The binder covers a stretch of a bacterial RsuA/RluA-like pseudouridine synthase domain that is made mostly of loops and helices. On this surface, nonpolar side chains lie among polar and acidic ones.

Target sequence: MFALLFENNDFIVVCKPISLSVHCDDQVAGFAALLSQQLQAKLYVVHRLDKVTSGLMIFAKSSKVAAEFGALFEGHSIAKYYLALSDNKPRKKQGTVKGDMQKSRRSSWKLLKSTNNPAVSRFVSVSAGSGRRLFLLKPETGKTHQLRVALKSIGSAIIGDPIYAALKAAGEPAIVADRCYLHAWQLSFNFANKEYNFRCDPNQGDLFLAPQFLALLEPWADPGSLKWSRA

Starting binder, an 80-residue miniprotein: SPAEILAELQREVDRFFARAARDPGLSPLQRRQMETQRQYAEMELALLRYLAPRDPDFRRNAREFRRQFRRQYRAIRRSR

This is the structural model for those sequences.
């Protein structure tokens, strides 16, 4: 039995675990199918997380509702907040990463200086001790690998990222990490004239399970109230 | 066979979390964390079963599942 954070007649919200054992492309479809069986209802994918990313996901219960969520995502009407950990000092501790994205080798993506249809990610950060830094990320767009590439671009590749952290040392992978430390933490949006706010704290990975980790989140409990940089 | 591997994994998951459920030394926080990890392990097993007929890497994925759930289980126990 899967634990739901929320269910009504229109949609559900779940907290997706990381999946290191299933190929990325099959995971979302498999997850939706299993949830559909549990709920005895057809579920529609309205957005995606990378398989290495844990956290909040929305599924629609009809094609009409799926189209409504599609419009909300396209119109940037859903506030999304992610947590990430890095063990490298960033070139800047807060701000905006903006640029077009281009597919590159080995299923990777790179950030361009051009801004024709840019990925836009805002962020703040704090020290997490022991040479680590915790980022709160607010993506405006939802491009493939957007946040992973954004943090790499400022010198703070995400701990355990199998693509972007693997080249941190010359030829030495970051395989020692037990997960990619990227988590979809909070979602906020209006749907059918009602406000929704969801939170799922990370609960997988040694660094997220550390006793002092949850205390780092207290200043960010209401991330919509923070002063975010301009694009 | 995939069916035999999945049955073995299910028994191991059941054994680990049954032991945790009976451990009087776990804090309330550790108990909540164990229940969450149990649900995630069940979810991942269901994914492996669903995808097994089409997964050429099934054995590798099954080994990685075992490694991952054991690591999370131990991490929770060490967090006291």
């Amino acid at each position: 039995m899967f634990a739901l954070l929320f269910e009504n007649n229109d949609f559900i919200v779940v907290c997706k675990p990381i999946s290191l054992s299933v190929h990325c492309d099959d995971q979302v479809a498999g997850f939706a199918a299993l949830l559909s069986q549990q709920l005895q209802a057809k579920l529609y994918v309205v957005h995606r997380l990378d398989k290495v990313t844990s956290g909040l996901m929305i599924f629609a219960k009809s094609s009409k509702v799926a189209a409504e969520f599609g419009a909300l995502f396209e119109g940037h009407s859903i506030a999304k907040y992610y947590l990430a950990l890095s063990d490298n000092k960033p070139r800047k501790k807060q701000g905006t990463v903006k640029g077009d994205m281009q597919k590159s080798r080995r299923s990777s993506w790179k950030l361009l200086k051009s801004t024709n249809n840019p990925a836009v990610s805002r962020f703040v950060s704090v020290s997490a001790g022991s040479g680590r830094r915790l980022f709160l990320l607010k993506p405006e767009t939802g491009k493939t690998h957007q946040l992973r590439v954004a943090l790499k671009s400022i010198g703070s590749a995400i701990i355990g990222d199998p693509i972007y952290a693997a080249l941190k040392a010359a030829g030495e992978p970051a395989i020692v990490a037990d997960r990619c430390y990227l988590h979809a933490w909070q979602l906020s949006f209006n749907f059918a004239n009602k406000e929704y706010n969801f939170r799922c704290d990370p609960n997988q990975g040694d660094l997220f399970l550390a006793p002092q980790f949850l205390a780092l989140l207290e200043p960010w409990a209401d991330p919509g109230s923070l002063k975010w940089s301009r694009a | 066979s995939p069916a035999e591997i999945l049955a073995e994994l299910q028994r191991e998951v059941d054994r680990f979390f049954a032991r945790a459920a009976r451990d009087p030394g776990l804090s309330p926080l550790q108990r909540r964390q164990m229940e969450t990890q149990r649900q995630y392990a069940e979810m991942e097993l269901a994914l492996l079963r669903y995808l097994a007929p089409r997964d050429p890497d099934f054995r590798r994925n099954a080994r990685e599942f075992r490694r991952q759930f054991r690591r999370q289980y131990r991490a929770i126990r060490r967090s006291r």

All structures and binding outcomes here are computed by a model, and none is measured. The binder meets the target with its second helix (roughly positions 29 to 51) and its third (roughly 60 to 76). Each round mutates the best design so far, called the reference, and is judged against it. All mutations are in the binder.

Round 1 makes F65Q in the third helix, where Phe65 has no steady contact with the target. What happens when its ring gives way to a polar amide?

Prediction: The variant is less likely to bind, by the model, and the starting design remains the reference. No reliable bound arrangement emerges. Target contacts do not explain this, though the ring may support the packing of the binder's own helices.

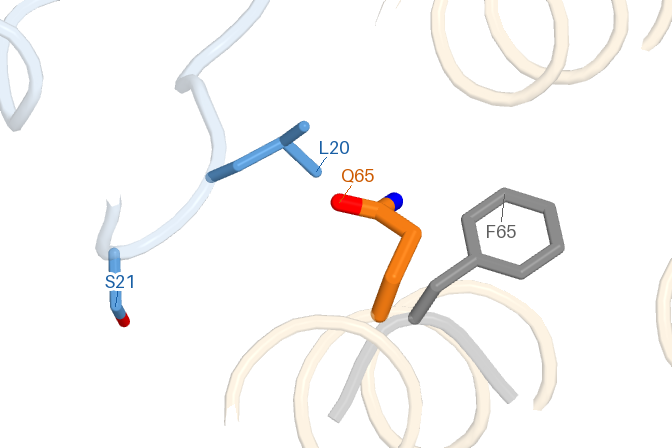
F65Q is shown near the target's Leu20 and Ser21, with the old side chain gray, the new one orange and target residues blue. Each close-up shows one of several predicted models, with close polar atoms joined by dashes; a bond that most other predictions lack is treated as absent in the text.

Round 2 tries E44L in the second helix. Glu44 hydrogen bonds to the target's Ser19 and Ser21 and rests against Ser19. How does a leucine compare?

Prediction: E44L is predicted to boost binding greatly and becomes the reference. Leu44 packs against the target's Pro17 and Leu20. The binder's Leu48 also reaches Leu20, and its Arg60 gains a hydrogen bond to the target's His23. This loop probably rewards nonpolar cover more than hydrogen bonds, since burying a carboxylate means stripping away its water.

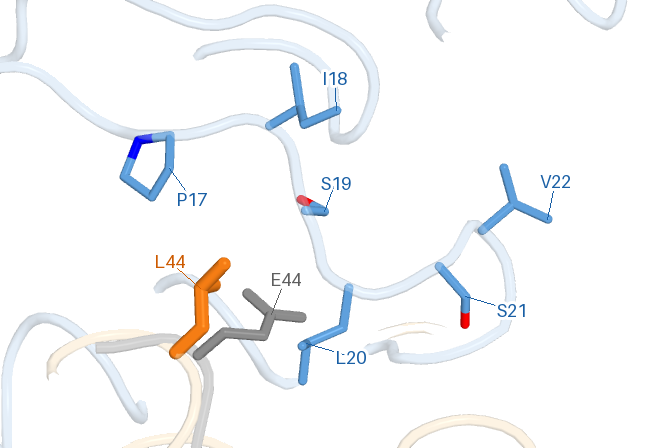
E44L is shown beside the target loop from Pro17 to Val22.

Round 3 pairs Y40I with M43I, both in the second helix. Tyr40 lies against the target's Pro17, Asn203 and Gln204 and hydrogen bonds to Asn203, while Met43 touches the target's Phe2 and Phe31. What do two isoleucines do here?

Prediction: By the model, binding becomes far less likely, and both mutations are dropped. The variant cannot be placed on the target with confidence. Isoleucine is shorter than either residue and may lack the reach, but the pair does not reveal each mutation's share.

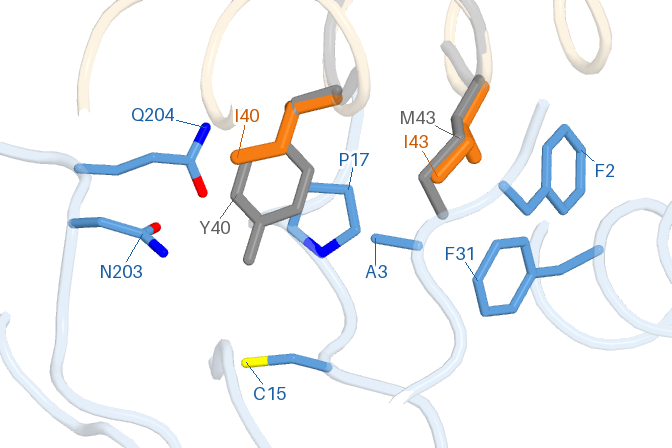
Y40I and M43I are overlaid on the reference's pose, with the target's Phe2, Pro17, Phe31, Asn203 and Gln204.

Round 4 combines L51M and E64R. Leu51, in the second helix, grazes the target's Cys24 and Asp26, and Glu64, in the third, brushes its Leu20 and Ser21. How do longer side chains fare at these margins?

Prediction: The pair is predicted to diminish binding, so the reference stands. Met51 settles on Asp26 and Arg64 on Leu20, but the binder's Arg60 leaves the target's His23, and its Asn61 loses a hydrogen bond to Ser21. Those losses may outweigh the added packing, and either mutation could be responsible.

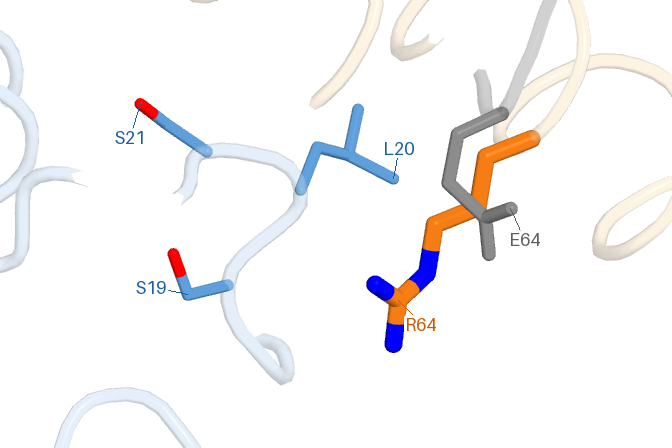
E64R is shown with the target's Ser19, Leu20 and Ser21.

Round 5 brings Q33K and F65Y. Gln33, early in the second helix, touches the target's Leu209, and in this reference Phe65 contacts its Leu20. What follows from adding a positive charge to one and a hydroxyl to the other?

Prediction: This design is more likely to bind, by the model, and becomes the reference with both mutations. Lys33 packs on the target's Asn203, hydrogen bonds to it through its own backbone, and also bonds to the backbone of Leu209. Tyr65 stays on Leu20. The binder's Gln39 gains the target's Ala3, while Tyr40 stops packing on Asn203. The new hydrogen bonds may help, but neither mutation is tested alone.

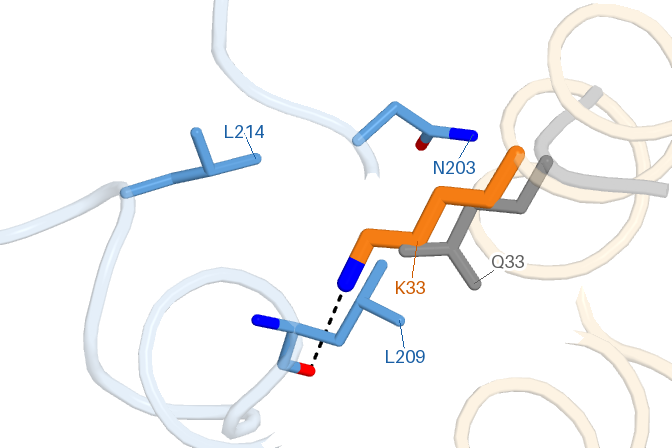
Q33K is shown with the target's Asn203, Leu209 and Leu214.

Round 6 makes L47M. From the second helix, Leu47 presses against the target's Gln27, Gly30, Phe31 and Leu34. What does an unbranched nonpolar side chain make of that spot?

Prediction: L47M is predicted to diminish binding sharply and is set aside. Met47 keeps all those partners except Gln27. Elsewhere, the binder's Lys33 loses its backbone bond to Asn203, and its Leu48 and Ile76 leave the target's Leu20 and Leu209. Leucine's branched shape may seat the helix in a way that flexible methionine does not.

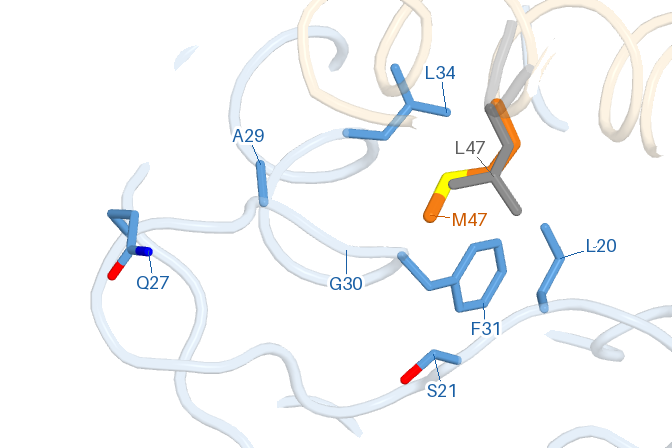
L47M is shown among the target's Gln27, Gly30, Phe31 and Leu34.

Round 7 takes Y40I by itself. Tyr40 now rests on the target's Pro17 and Gln204. How does isoleucine do with Met43 left in place?

Prediction: The model makes this variant much less likely to bind, so Tyr40 stays. Ile40 touches Gln204 but misses Pro17, and the binder's Lys33, Gln39 and Ile76 each lose a contact. New hydrogen bonds from its Asn61 and Gln68 do not compensate. The long ring seems to bridge two target loops that isoleucine cannot span.

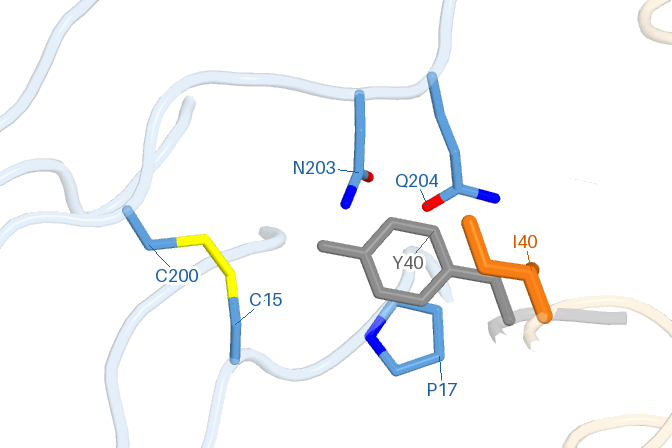
Y40I is shown with the target's Cys15, Pro17, Cys200, Asn203 and Gln204.

Round 8 joins K33D and L51A. Lys33 hydrogen bonds with the target's Asn203 and the backbone of Leu209, whereas Leu51 only skims its Asp26 and Gln27. What comes of reversing one charge and trimming one leucine?

Prediction: A large fall in predicted binding leaves the reference unchanged. The model finds no convincing complex. Aspartate cannot donate lysine's side-chain hydrogen bond and may be repelled by this acidic region, although removing Leu51 could also contribute.

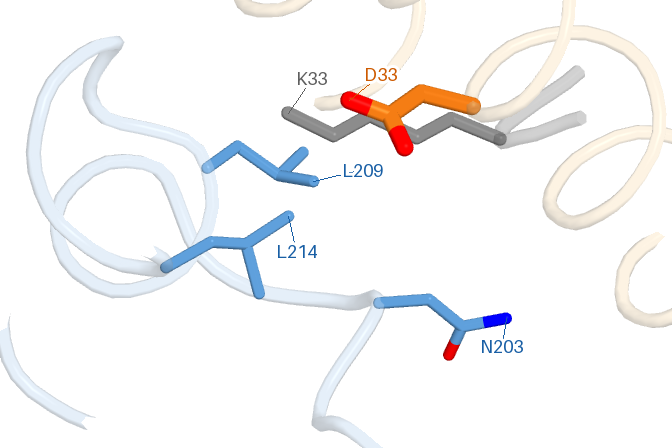
K33D is shown with the target's Asn203, Leu209 and Leu214.

Round 9 tests Q39N and A46S in the second helix. Gln39 contacts the target's Ala3, and Ala46 its Phe2. How do these two small changes play out?

Prediction: Together they make binding far less likely, by the model, and neither is kept. Asn39 hardly reaches Ala3, while Ser46 still meets Phe2. Shorter reach, a hydroxyl against a nonpolar ring or the weaker helix preference of both new residues could be the cause, but the contacts change too little to tell.

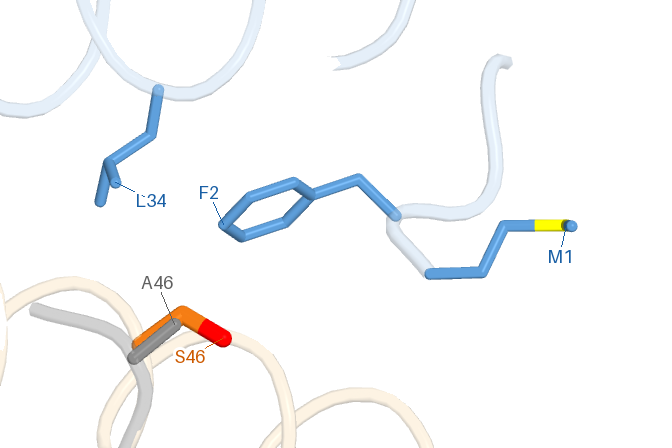
A46S is shown with the target's Met1, Phe2 and Leu34.

Round 10 makes L47T, replacing the leucine that sits against the target's Gln27, Gly30, Phe31 and Leu34. What is the effect of a smaller, partly polar residue?

Prediction: Threonine is expected to diminish binding heavily, and Leu47 stays. No dependable binding arrangement appears. Taken with the methionine result, this suggests that the site needs both nonpolar bulk and a shape like leucine's.

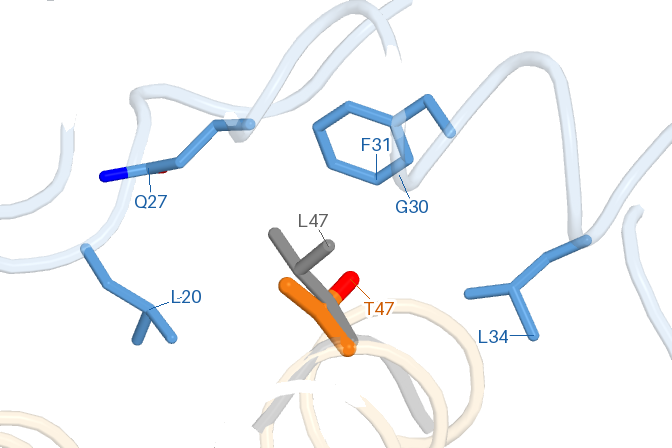
L47T is overlaid on the reference's pose, with the target's Leu20, Gln27, Gly30, Phe31 and Leu34.

Round 11 tries Y40T. Tyr40 spans the target's Pro17 and Gln204. How does a short side chain with a hydroxyl compare?

Prediction: Binding is much less likely, by the model, and the reference holds. Thr40 hydrogen bonds to the target's Asn203 and touches Gln204. Like isoleucine, however, it misses Pro17, and the binder again loses Lys33's backbone bond and Gln39's contact. A hydrogen bond apparently cannot replace the ring's reach.

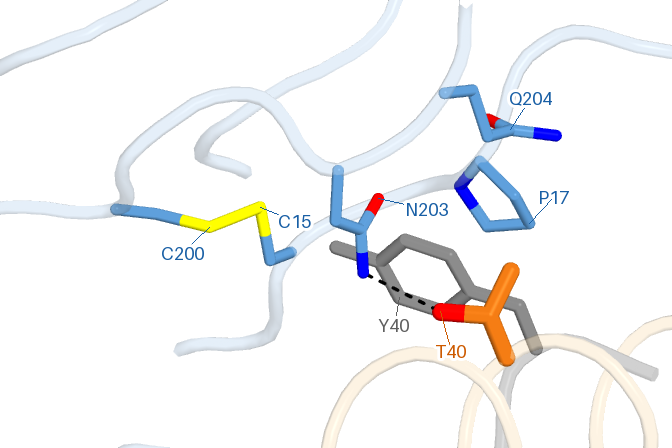
Y40T is shown with the target's Cys15, Pro17, Cys200, Asn203 and Gln204.

Round 12 makes T36H in the second helix, where Thr36 lies against the target's Asn203. What does an imidazole ring do there?

Prediction: T36H is predicted to diminish binding steeply and is discarded. The model cannot settle on a bound position. Histidine may be too bulky where the helix runs close to Asn203.

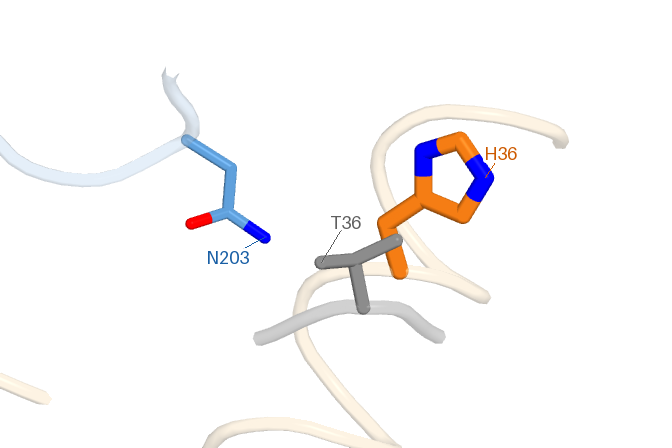
T36H is shown beside the target's Asn203.

Round 13 couples T36S with E64R. Thr36 touches the target's Asn203, and Glu64 has no consistent partner in this reference. How does the design respond to one methyl fewer and a charge reversal?

Prediction: The pair is far less likely to bind, by the model, and is not carried forward. Its placement on the target is uncertain. Threonine's methyl may complete a snug fit, but E64R also appears in the unfavorable pair of round 4, so the cause stays open.

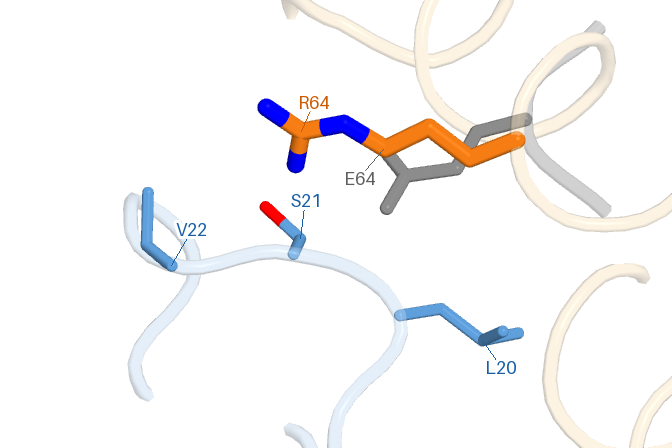
E64R is shown with the target's Leu20, Ser21 and Val22.

Round 14 tests A46I. Ala46 meets the target's Phe2 with just a methyl group. What happens with more nonpolar bulk?

Prediction: The mutation is predicted to diminish binding greatly, so Ala46 remains. No trustworthy complex results. There is probably little room here, and isoleucine may push the helix off the surface.

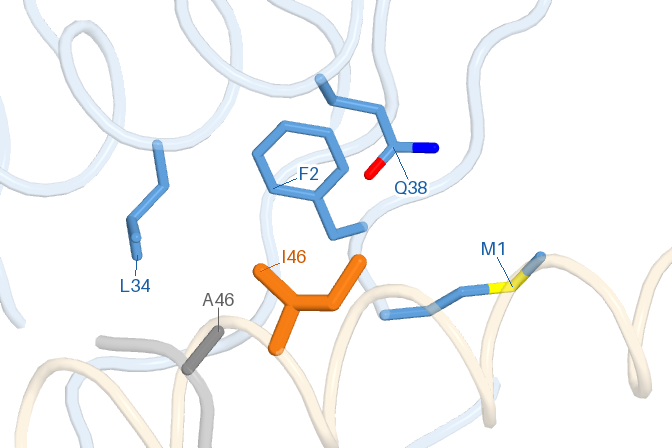
A46I is shown with the target's Met1, Phe2, Leu34 and Gln38.

Round 15 makes Q72N in the third helix. Gln72 packs against the target's Gln204 and hydrogen bonds to the backbone of Gly205. How does the same amide fare on a shorter stem?

Prediction: Q72N is predicted to boost binding and becomes the reference. Asn72 keeps both interactions and adds the target's Leu209. The binder's Arg71 now packs against the target's Asp206, although Lys33 loses its bond to Leu209. The shorter side chain may let the third helix sit closer to this loop.

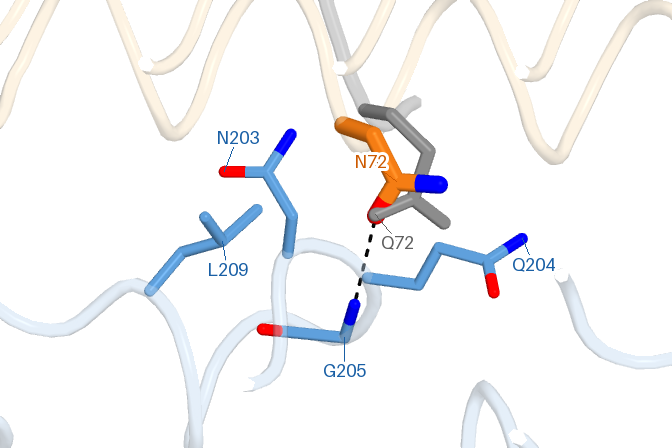
Q72N is shown with the target's Asn203, Gln204, Gly205 and Leu209.

The best design overall carries Q33K, E44L, F65Y and Q72N. By the model, it is far more likely to bind than the starting design, and its interface is placed with confidence.

Final binder: SPAEILAELQREVDRFFARAARDPGLSPLQRRKMETQRQYAEMLLALLRYLAPRDPDFRRNAREYRRQFRRNYRAIRRSR

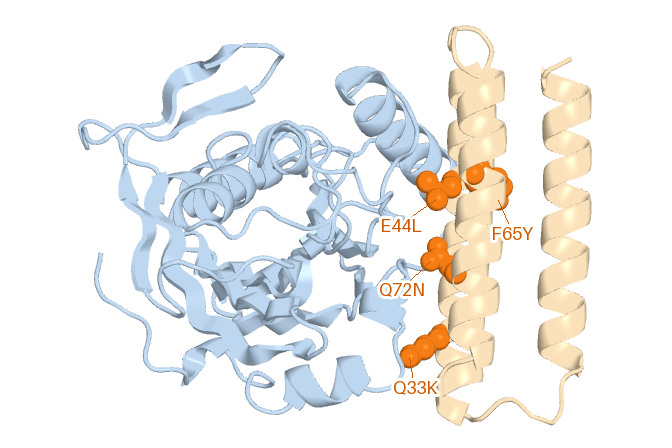
The final complex shows the target in pale blue and the binder in pale orange, with side chains that differ from the start as orange spheres.

Against this target, the predictions favor a well-fitted nonpolar center. The binder's Leu44 and the long ring of Tyr40 cover the target's Pro17, and Leu47 fits against Gly30 and Leu34. Met43 and a small residue at 46 face the target's Phe2, while an aromatic ring at 65 meets its Leu20.

Along the target's loop from Asn203 to Leu209, the predictions favor polar residues of the right length: Thr36, Asn72 and, with less certainty, Lys33. The binder's Gln37 bonds to the backbone of Asn203, and its Arg71 forms salt bridges with the target's Asp178 and Asp206, though neither is varied here.

The predictions argue against glutamate at 44, short branched residues at 40, methionine or threonine at 47, glutamine at 65, and added bulk at 36 or 46. Isoleucine at 43, aspartate at 33 and arginine at 64 appear only in unfavorable pairs, so the case against them is weaker.